Tuning a minibinder to an AraC effector-binding domain

The starting design is a minibinder of 69 residues, with three helices that meet its target, a bacterial AraC effector-binding domain-containing protein. All structures here are computed, and every effect on binding comes from a calculated interface score rather than a measurement.

Starting design: MSRDERMERSFRRFLEKLERFLEKHRGDELARIFAAKIAFLFLYALFRRNGASRRQQRRYKRRIRRVLR

Target: MEAGQPAAPPPQANELPAQPGDPFGEEVEFAERRILSIKGGAGWENGFEALRQAFETVQAGLAERKLTADGKPVVVYLRADDAGFDFEAGIPVAGAPETADAPADDRLGIRRTPSGRAVRFTHRGAFDTMDRTYDAMTNLLDEKRLDVGEVYVEEYQTDPLTTPQDQLRVFIYVFPK

Here is the predicted structure of the unmutated complex.
Amino acid sequence: MEAGQPAAPPPQANELPAQPGDPFGEEVEFAERRILSIKGGAGWENGFEALRQAFETVQAGLAERKLTADGKPVVVYLRADDAGFDFEAGIPVAGAPETADAPADDRLGIRRTPSGRAVRFTHRGAFDTMDRTYDAMTNLLDEKRLDVGEVYVEEYQTDPLTTPQDQLRVFIYVFPK
Amino acid sequence: MSRDERMERSFRRFLEKLERFLEKHRGDELARIFAAKIAFLFLYALFRRNGASRRQQRRYKRRIRRVLR
């Protein structure tokens, strides 16, 4: 997809046939969202379980706090190294949380997502094809000569645990430096 | 130690963990698919941290795909 408005979206590098509404390389303003979230870290061997448990905690918290989801679940990947990765997992919430004090620790609480100029990409399909999406992303960012920060956001358009693998859809946001 | 050597060491450590996970969850297709997602997340972070060339990236991805089969 070219900046400035094509009449129809071009085919995605990792998806055939083309799917309208599946941006790939679209510059957007990522609005700050208030999310009910938990922060965590995982070794690479425990990453799936850590993320699953985090979202179970967030879902229970929505019910307990009587909050209404107001958007798709997100994982903010904060950093990664040889030992593992740090993340914030959450769900945007309605009703303008009034809490001024996000927890200082990793506990469940209301926090704000990253915000600002971003580039949006779509992964469609099974997660074991995710490398194709990352390849296409990297190639496009290189072509545009965009250097991006370490923090990025995955926004789950479909539930990864219940949706057939070939129907999964995830938006990925990276933030130019 | 060189950047390439650090990247290879980190990759080998990860690969050992991945192999153990897949053996423990033999026959569990959902576990395999999410392990693949985590593996590609690891590679994305590894390549960014180390400035991996496209050729290096293709080689590491092939090694991961071999294990995921």

Helix 2 supplies most of the interface, setting the binder's F34, I38, L41 and F42 against a largely aromatic surface that includes target W44, F48, Y77 and F127. Among them, binder K37 reaches target E154. Helix 1 lies beside target W44, E45 and D82, while helix 3 offers positive charges to target D131, D135 and D142.

What happens when the binder changes from K to H at position 37? The design is predicted to bind far more weakly than the start. The lysine forms a salt bridge with target E154 and hydrogen bonds with target Y77 and Y156. Histidine manages a hydrogen bond to E154 but loses the salt bridge and the tyrosine bonds. Being shorter and mostly uncharged, it probably serves this acidic site poorly.

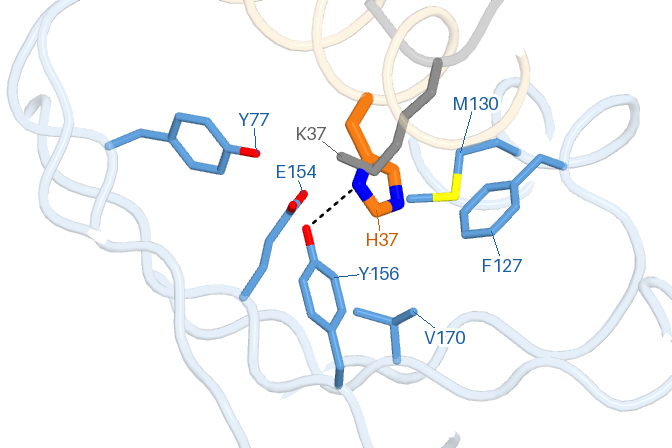
K to H at position 37, with the old side chain in gray, the new one in orange and target residues, including Y77, E154 and Y156, in blue. These views use one predicted model apiece and draw its polar contacts as dashes; the text goes by what most predictions agree on, which may be fewer bonds.

How about K to F at position 37? This design is far inferior to the start by the score. Its modelled placement is unreliable, so the new contacts are unknown. Phenylalanine has neither a charge nor a side-chain hydrogen bond donor, which plausibly leaves target E154 without a partner. The binder keeps K37.

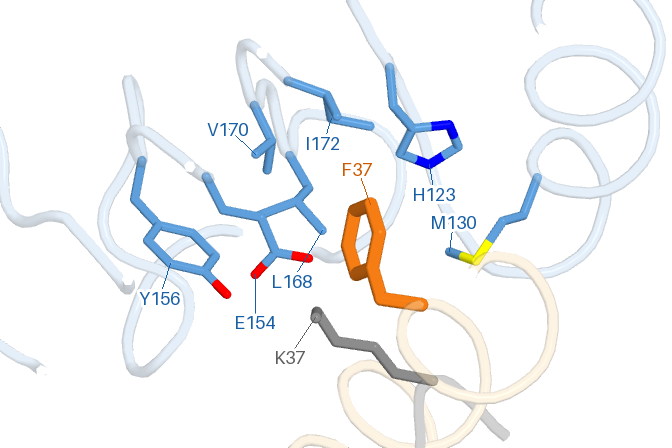
K to F at position 37, with target M130, E154 and Y156.

What does F to M at position 34 do? Predicted binding stays about level with the start. This helix 2 phenylalanine rests against target F48, F127, P160 and L161. Methionine reaches only F48 and F127, but its flexible, nonpolar chain seems to cover them adequately. The edit is not kept.

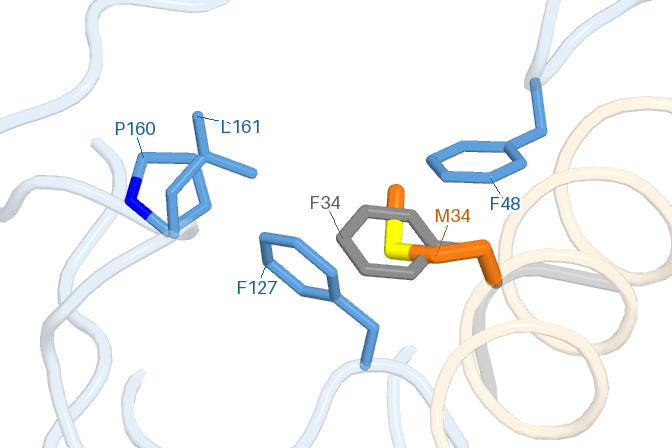
F to M at position 34, with target F48, F127, P160 and L161.

On helix 3, what follows from R to L at position 65? The result is expected to be a much weaker binder than the start. Arginine forms a salt bridge with target D131, despite the nearby positive charge of target R132, whereas leucine only grazes D131. The binder also shifts, and its R32 loses a salt bridge to target D128. Although new contacts appear on helix 1, the charge at position 65 seems important for seating the binder.

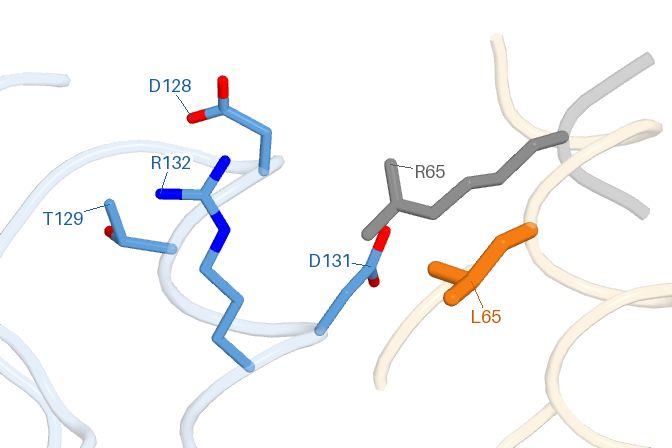
R to L at position 65, with target D128, D131 and R132.

How does the binder fare with L to I at position 41? It is superior to the start by the score. Leucine, in the middle of helix 2, touches target W44, Y77, F85 and Y152, while isoleucine keeps only W44 and Y77. The contacts do not explain the gain, though branching nearer the backbone may fit these rings more comfortably. This becomes the best design so far, and I41 is carried forward.

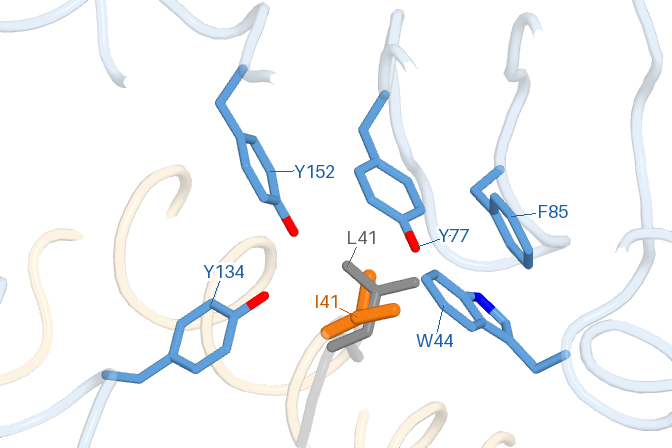
L to I at position 41, with target W44, Y77, F85 and Y152.

What comes of pairing K to H at position 17 with F to M at position 42? Together they are predicted to diminish binding relative to the best design so far. Position 17, on helix 1, still meets target E45, and position 42 still meets target W44, but binder R49 loses its hydrogen bond to the backbone of target A80. Less positive charge beside E45 or a missing ring beside W44 could each be responsible. Both edits are dropped.

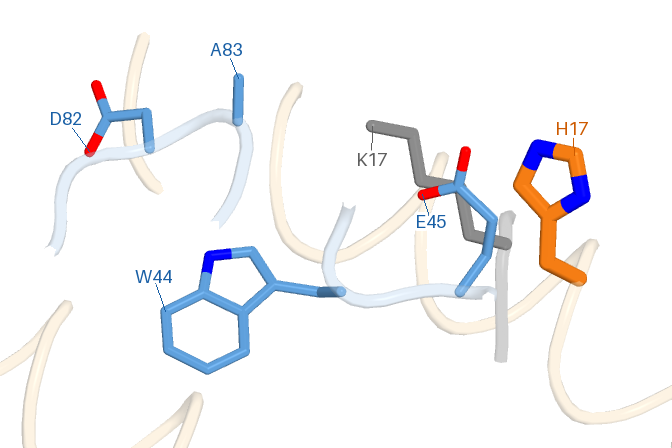
K to H at position 17, with target W44, E45 and D82.

And F to Y at position 42 with R to Q at position 54? This pair is predicted to bind far more weakly than the best design so far and is discarded. Tyrosine retains the contact with target W44 and adds one with target D81. On helix 3, the arginine only brushes target N139, while glutamine hydrogen bonds to target D142. These contacts do not account for the drop. An awkwardly placed hydroxyl or the loss of positive charge near D142 might, but the effects cannot be separated.

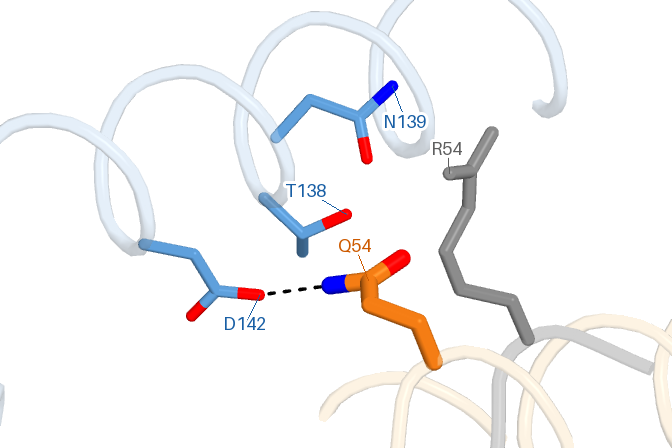
R to Q at position 54, with target T138, N139 and D142.

What is the effect of R to A at position 62? The score is essentially that of the best design so far. Neither side chain makes lasting contact with the target from this helix 3 position, which probably explains the tolerance. The arginine stays.

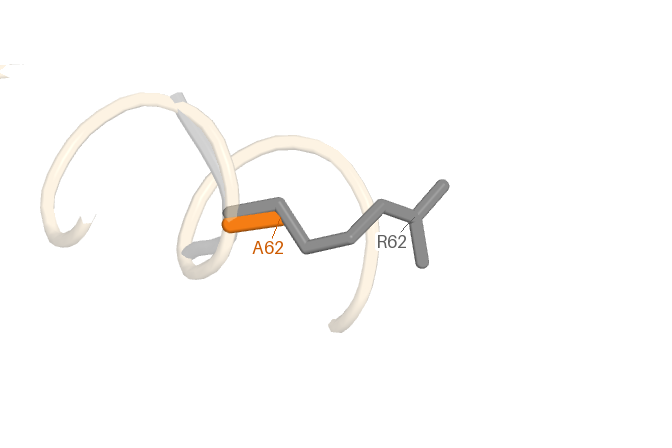
R to A at position 62, with no target residue near enough to be drawn.

What if F to W at position 34 accompanies F to D at position 40? The design is predicted to bind more tightly than the best design so far. The larger tryptophan keeps target F48 and F127, gives up L161 and reaches L51 and P160. Further along helix 2, the phenylalanine at position 40 lies against target D128, M130 and D131. Aspartate instead touches target D131 and Y134 and accepts a hydrogen bond from the D131 backbone.

Elsewhere, binder Y44 gains target T138, while binder K37 loses some contacts, including its hydrogen bond to target Y77. Fuller coverage of the nonpolar patch, the new backbone bond or both may explain the gain. With W34 and D40 added to I41, this becomes the best design so far.

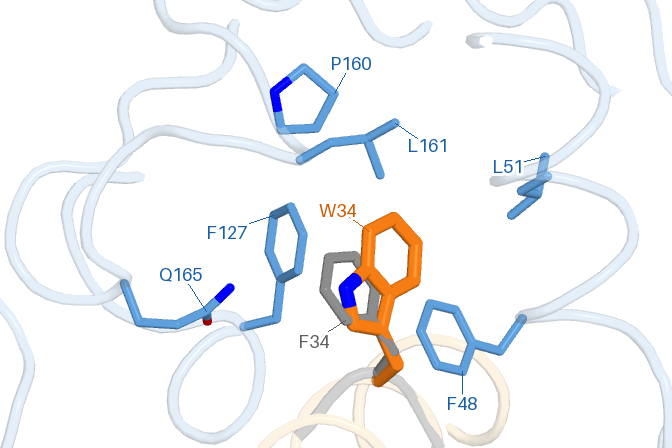
F to W at position 34, with target F48, L51, F127 and P160.

How does F to W at position 42 turn out? It is inferior to the best design so far by the score. Tryptophan preserves the contact with target W44 and adds a hydrogen bond to the backbone of target D81. Among several changes around it, however, binder R49 loses its salt bridge to target D82 and binder Y44 parts from target T138. The bigger ring may disturb its neighbours, and F42 remains.

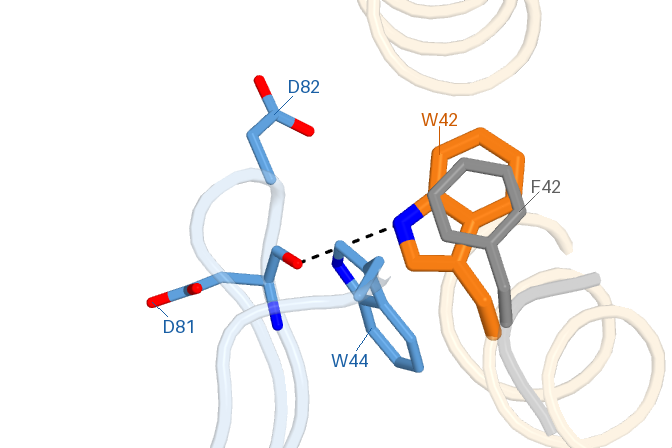
F to W at position 42, with target W44, D81 and D82.

What about R to Y at position 9 with A to E at position 45? Expected binding is about equal to that of the best design so far. Either residue at position 9, on helix 1, only skims target D82. On helix 2, glutamate makes fuller contact with target A80 than alanine does and also reaches target E150, where repulsion between like charges may cancel any benefit. Neither edit is retained.

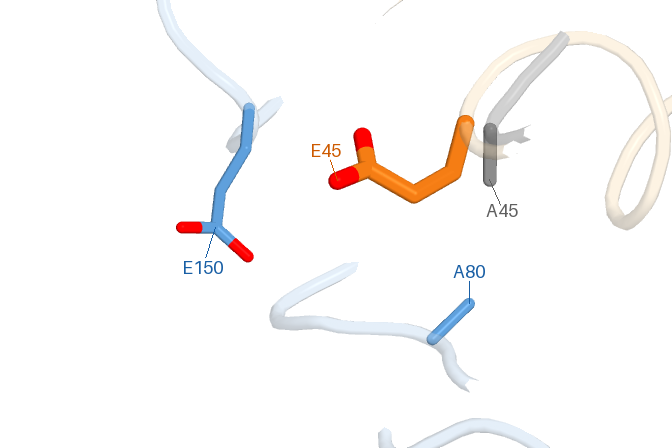
A to E at position 45, with target A80 and E150.

Where does R to N at position 48 leave the binder? It scores about the same as the best design so far. This helix 2 arginine hydrogen bonds to the backbone of target V148 and leans on target G149 and E150, close to the like charge of target K177. Asparagine bonds to the backbones of V148 and G149, suggesting that a neutral donor can serve here. R48 is left in place.

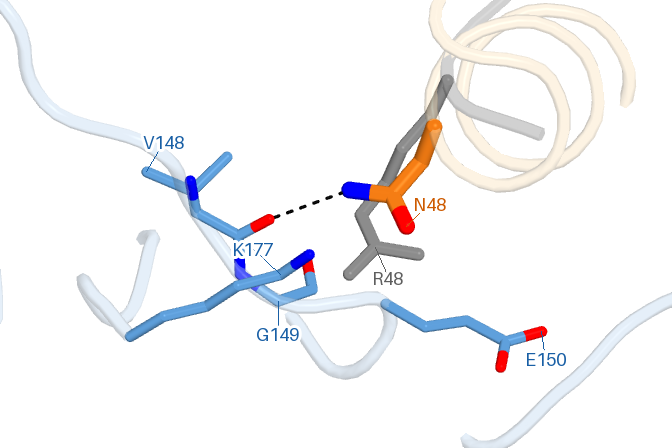
R to N at position 48, with target V148, G149, E150 and K177.

What do L to I at position 30 and R to W at position 49 do together? They leave predicted binding close to that of the best design so far and are not adopted. Position 30, early in helix 2, exchanges a faint contact with target Q165 for one with target F48. Late in that helix, the arginine bonds to the backbone of target A80 and forms a salt bridge with target D82, whereas tryptophan lies across target A80 and D81. Its broad surface may compensate for the lost polar bonds.

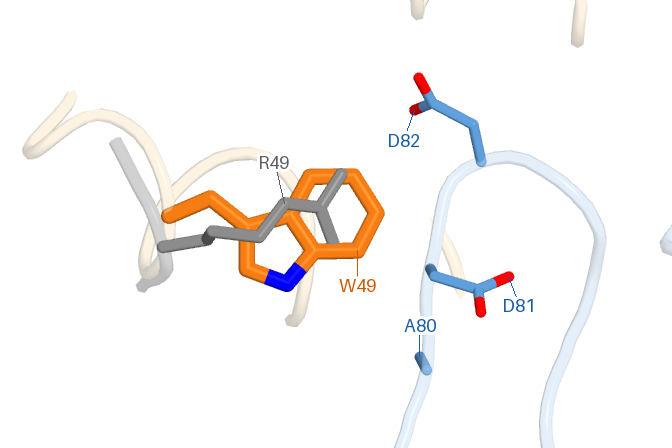
R to W at position 49, with target A80, D81 and D82.

How do D to Q at position 40 and I to M at position 41 compare with the best design so far? The score shows no clear difference. Glutamine still touches target D131 and Y134 but lacks the aspartate's backbone hydrogen bond. Methionine keeps target W44 and Y77 and extends to F85. Each edit may be neutral, or they may offset one another. D40 and I41 stay.

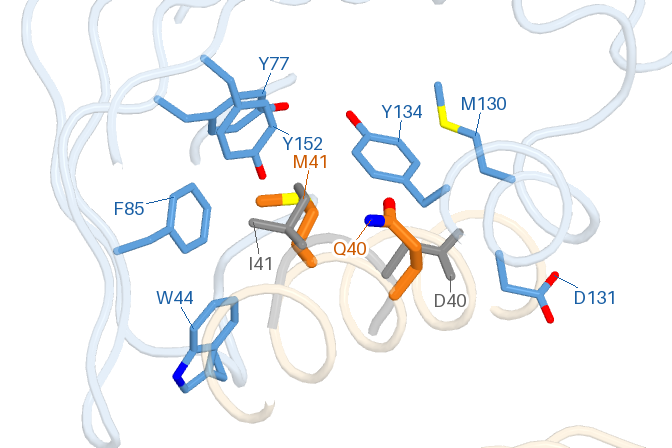
I to M at position 41 and D to Q at position 40, with target W44, Y77, F85, D131 and Y134.

What results from S to T at position 10 with I to V at position 41? This is expected to be a weaker binder than the best design so far. On helix 1, threonine touches target D82 without the hydrogen bond that serine makes. Valine still meets target W44 and Y77 but offers less surface, and binder W34 loses target L51. The missing bond or a looser fit could be the cause, and both edits are set aside.

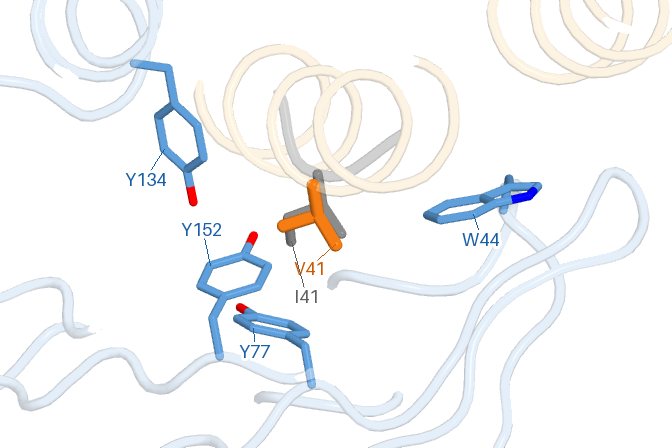
I to V at position 41, with target W44, Y77, Y134 and Y152.

What happens with A to D at position 36 and F to M at position 42? The combination is predicted to diminish binding against the best design so far and is not kept. Like the alanine on helix 2, aspartate sits against target D128, but it brings a negative charge close to target D131. Methionine again touches target W44 without a ring, and binder R48 loses its backbone bond to target V148. Repulsion and poorer aromatic packing are both plausible reasons.

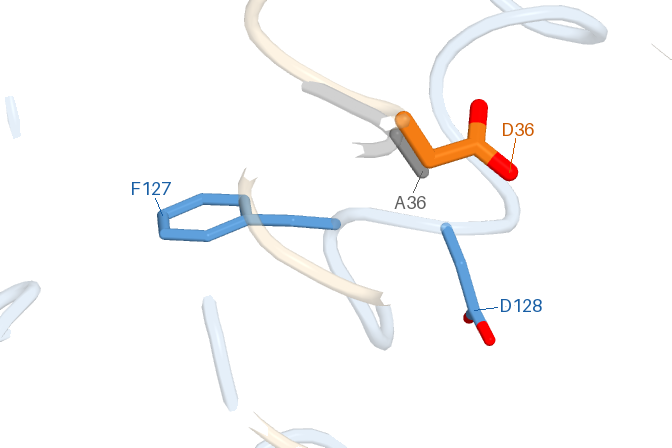
A to D at position 36, with target F127 and D128.

How does the binder respond to Q to S at position 57? Its predicted binding roughly matches the best design so far. The helix 3 glutamine has only a glancing contact with target T138, and serine makes no stable contact, so there is probably little to lose. Q57 is retained.

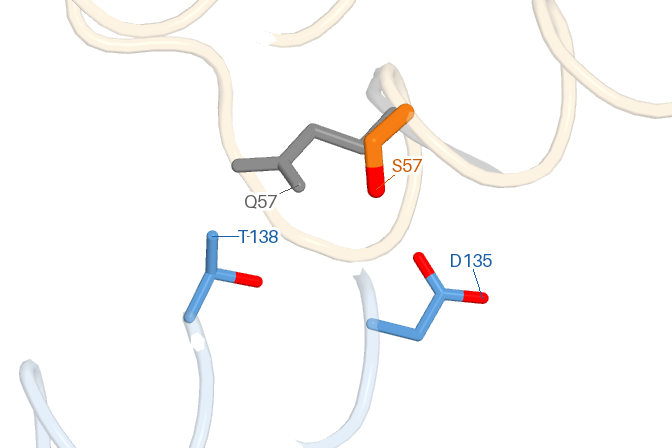
Q to S at position 57, with target D135 and T138.

What of L to Y at position 30 with D to Y at position 40? The design is predicted to bind more weakly than the best design so far. Where leucine hardly reaches target Q165, binder Y30 rests on target F48. Binder Y40 keeps target D131 and Y134 and adds M130, but forfeits the backbone hydrogen bond. Binder S10 also loses its bond to target D82, and binder Y44 loses target M137 and T138. The extra bulk at either position may unsettle the interface, and neither edit is kept.

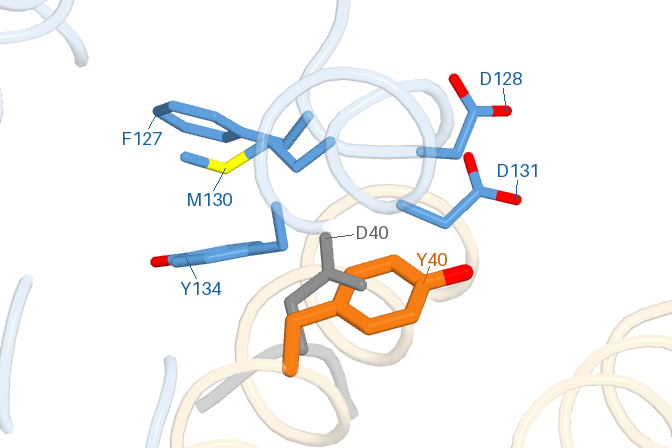
D to Y at position 40, with target M130, D131 and Y134.

The best design overall carries F to W at position 34, F to D at position 40 and L to I at position 41. It is predicted to bind far more tightly than the start, and its interface is modelled with confidence.

Final design: MSRDERMERSFRRFLEKLERFLEKHRGDELARIWAAKIADIFLYALFRRNGASRRQQRRYKRRIRRVLR

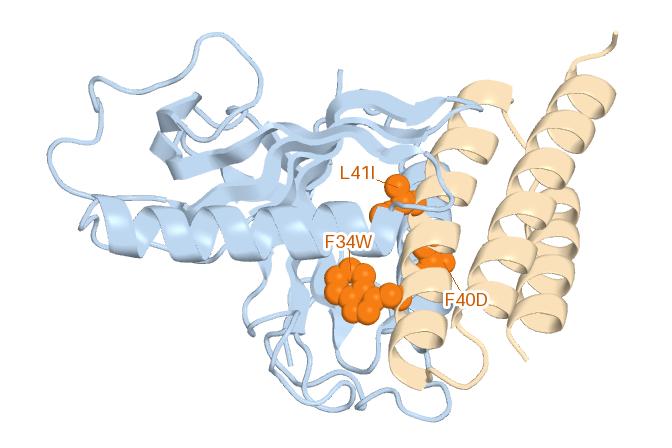
The whole final complex, with the target in pale blue, the binder in pale orange and the side chains that differ from the start as orange spheres.

The predictions favor a binder that lays helix 2 along the target's aromatic surface and meets its acidic residues with positive charges. The clearest preferences are lysine at position 37, facing target E154, and arginine at position 65, facing target D131. Isoleucine is favored over leucine at position 41, against target W44 and Y77, and phenylalanine over tryptophan at position 42. Tryptophan at position 34, against target F48 and F127, and aspartate at position 40, bonded to the backbone of target D131, are favored as a pair. Positions 48, 57 and 62 tolerate the smaller side chains tried.

The predictions argue against removing the charge at position 37 or 65 and against enlarging F42. Less certainly, because these edits come in pairs, they also disfavor methionine at position 42, valine at position 41, tyrosine at position 40, an acid at position 36, and giving up the binder's S10, K17 or R54.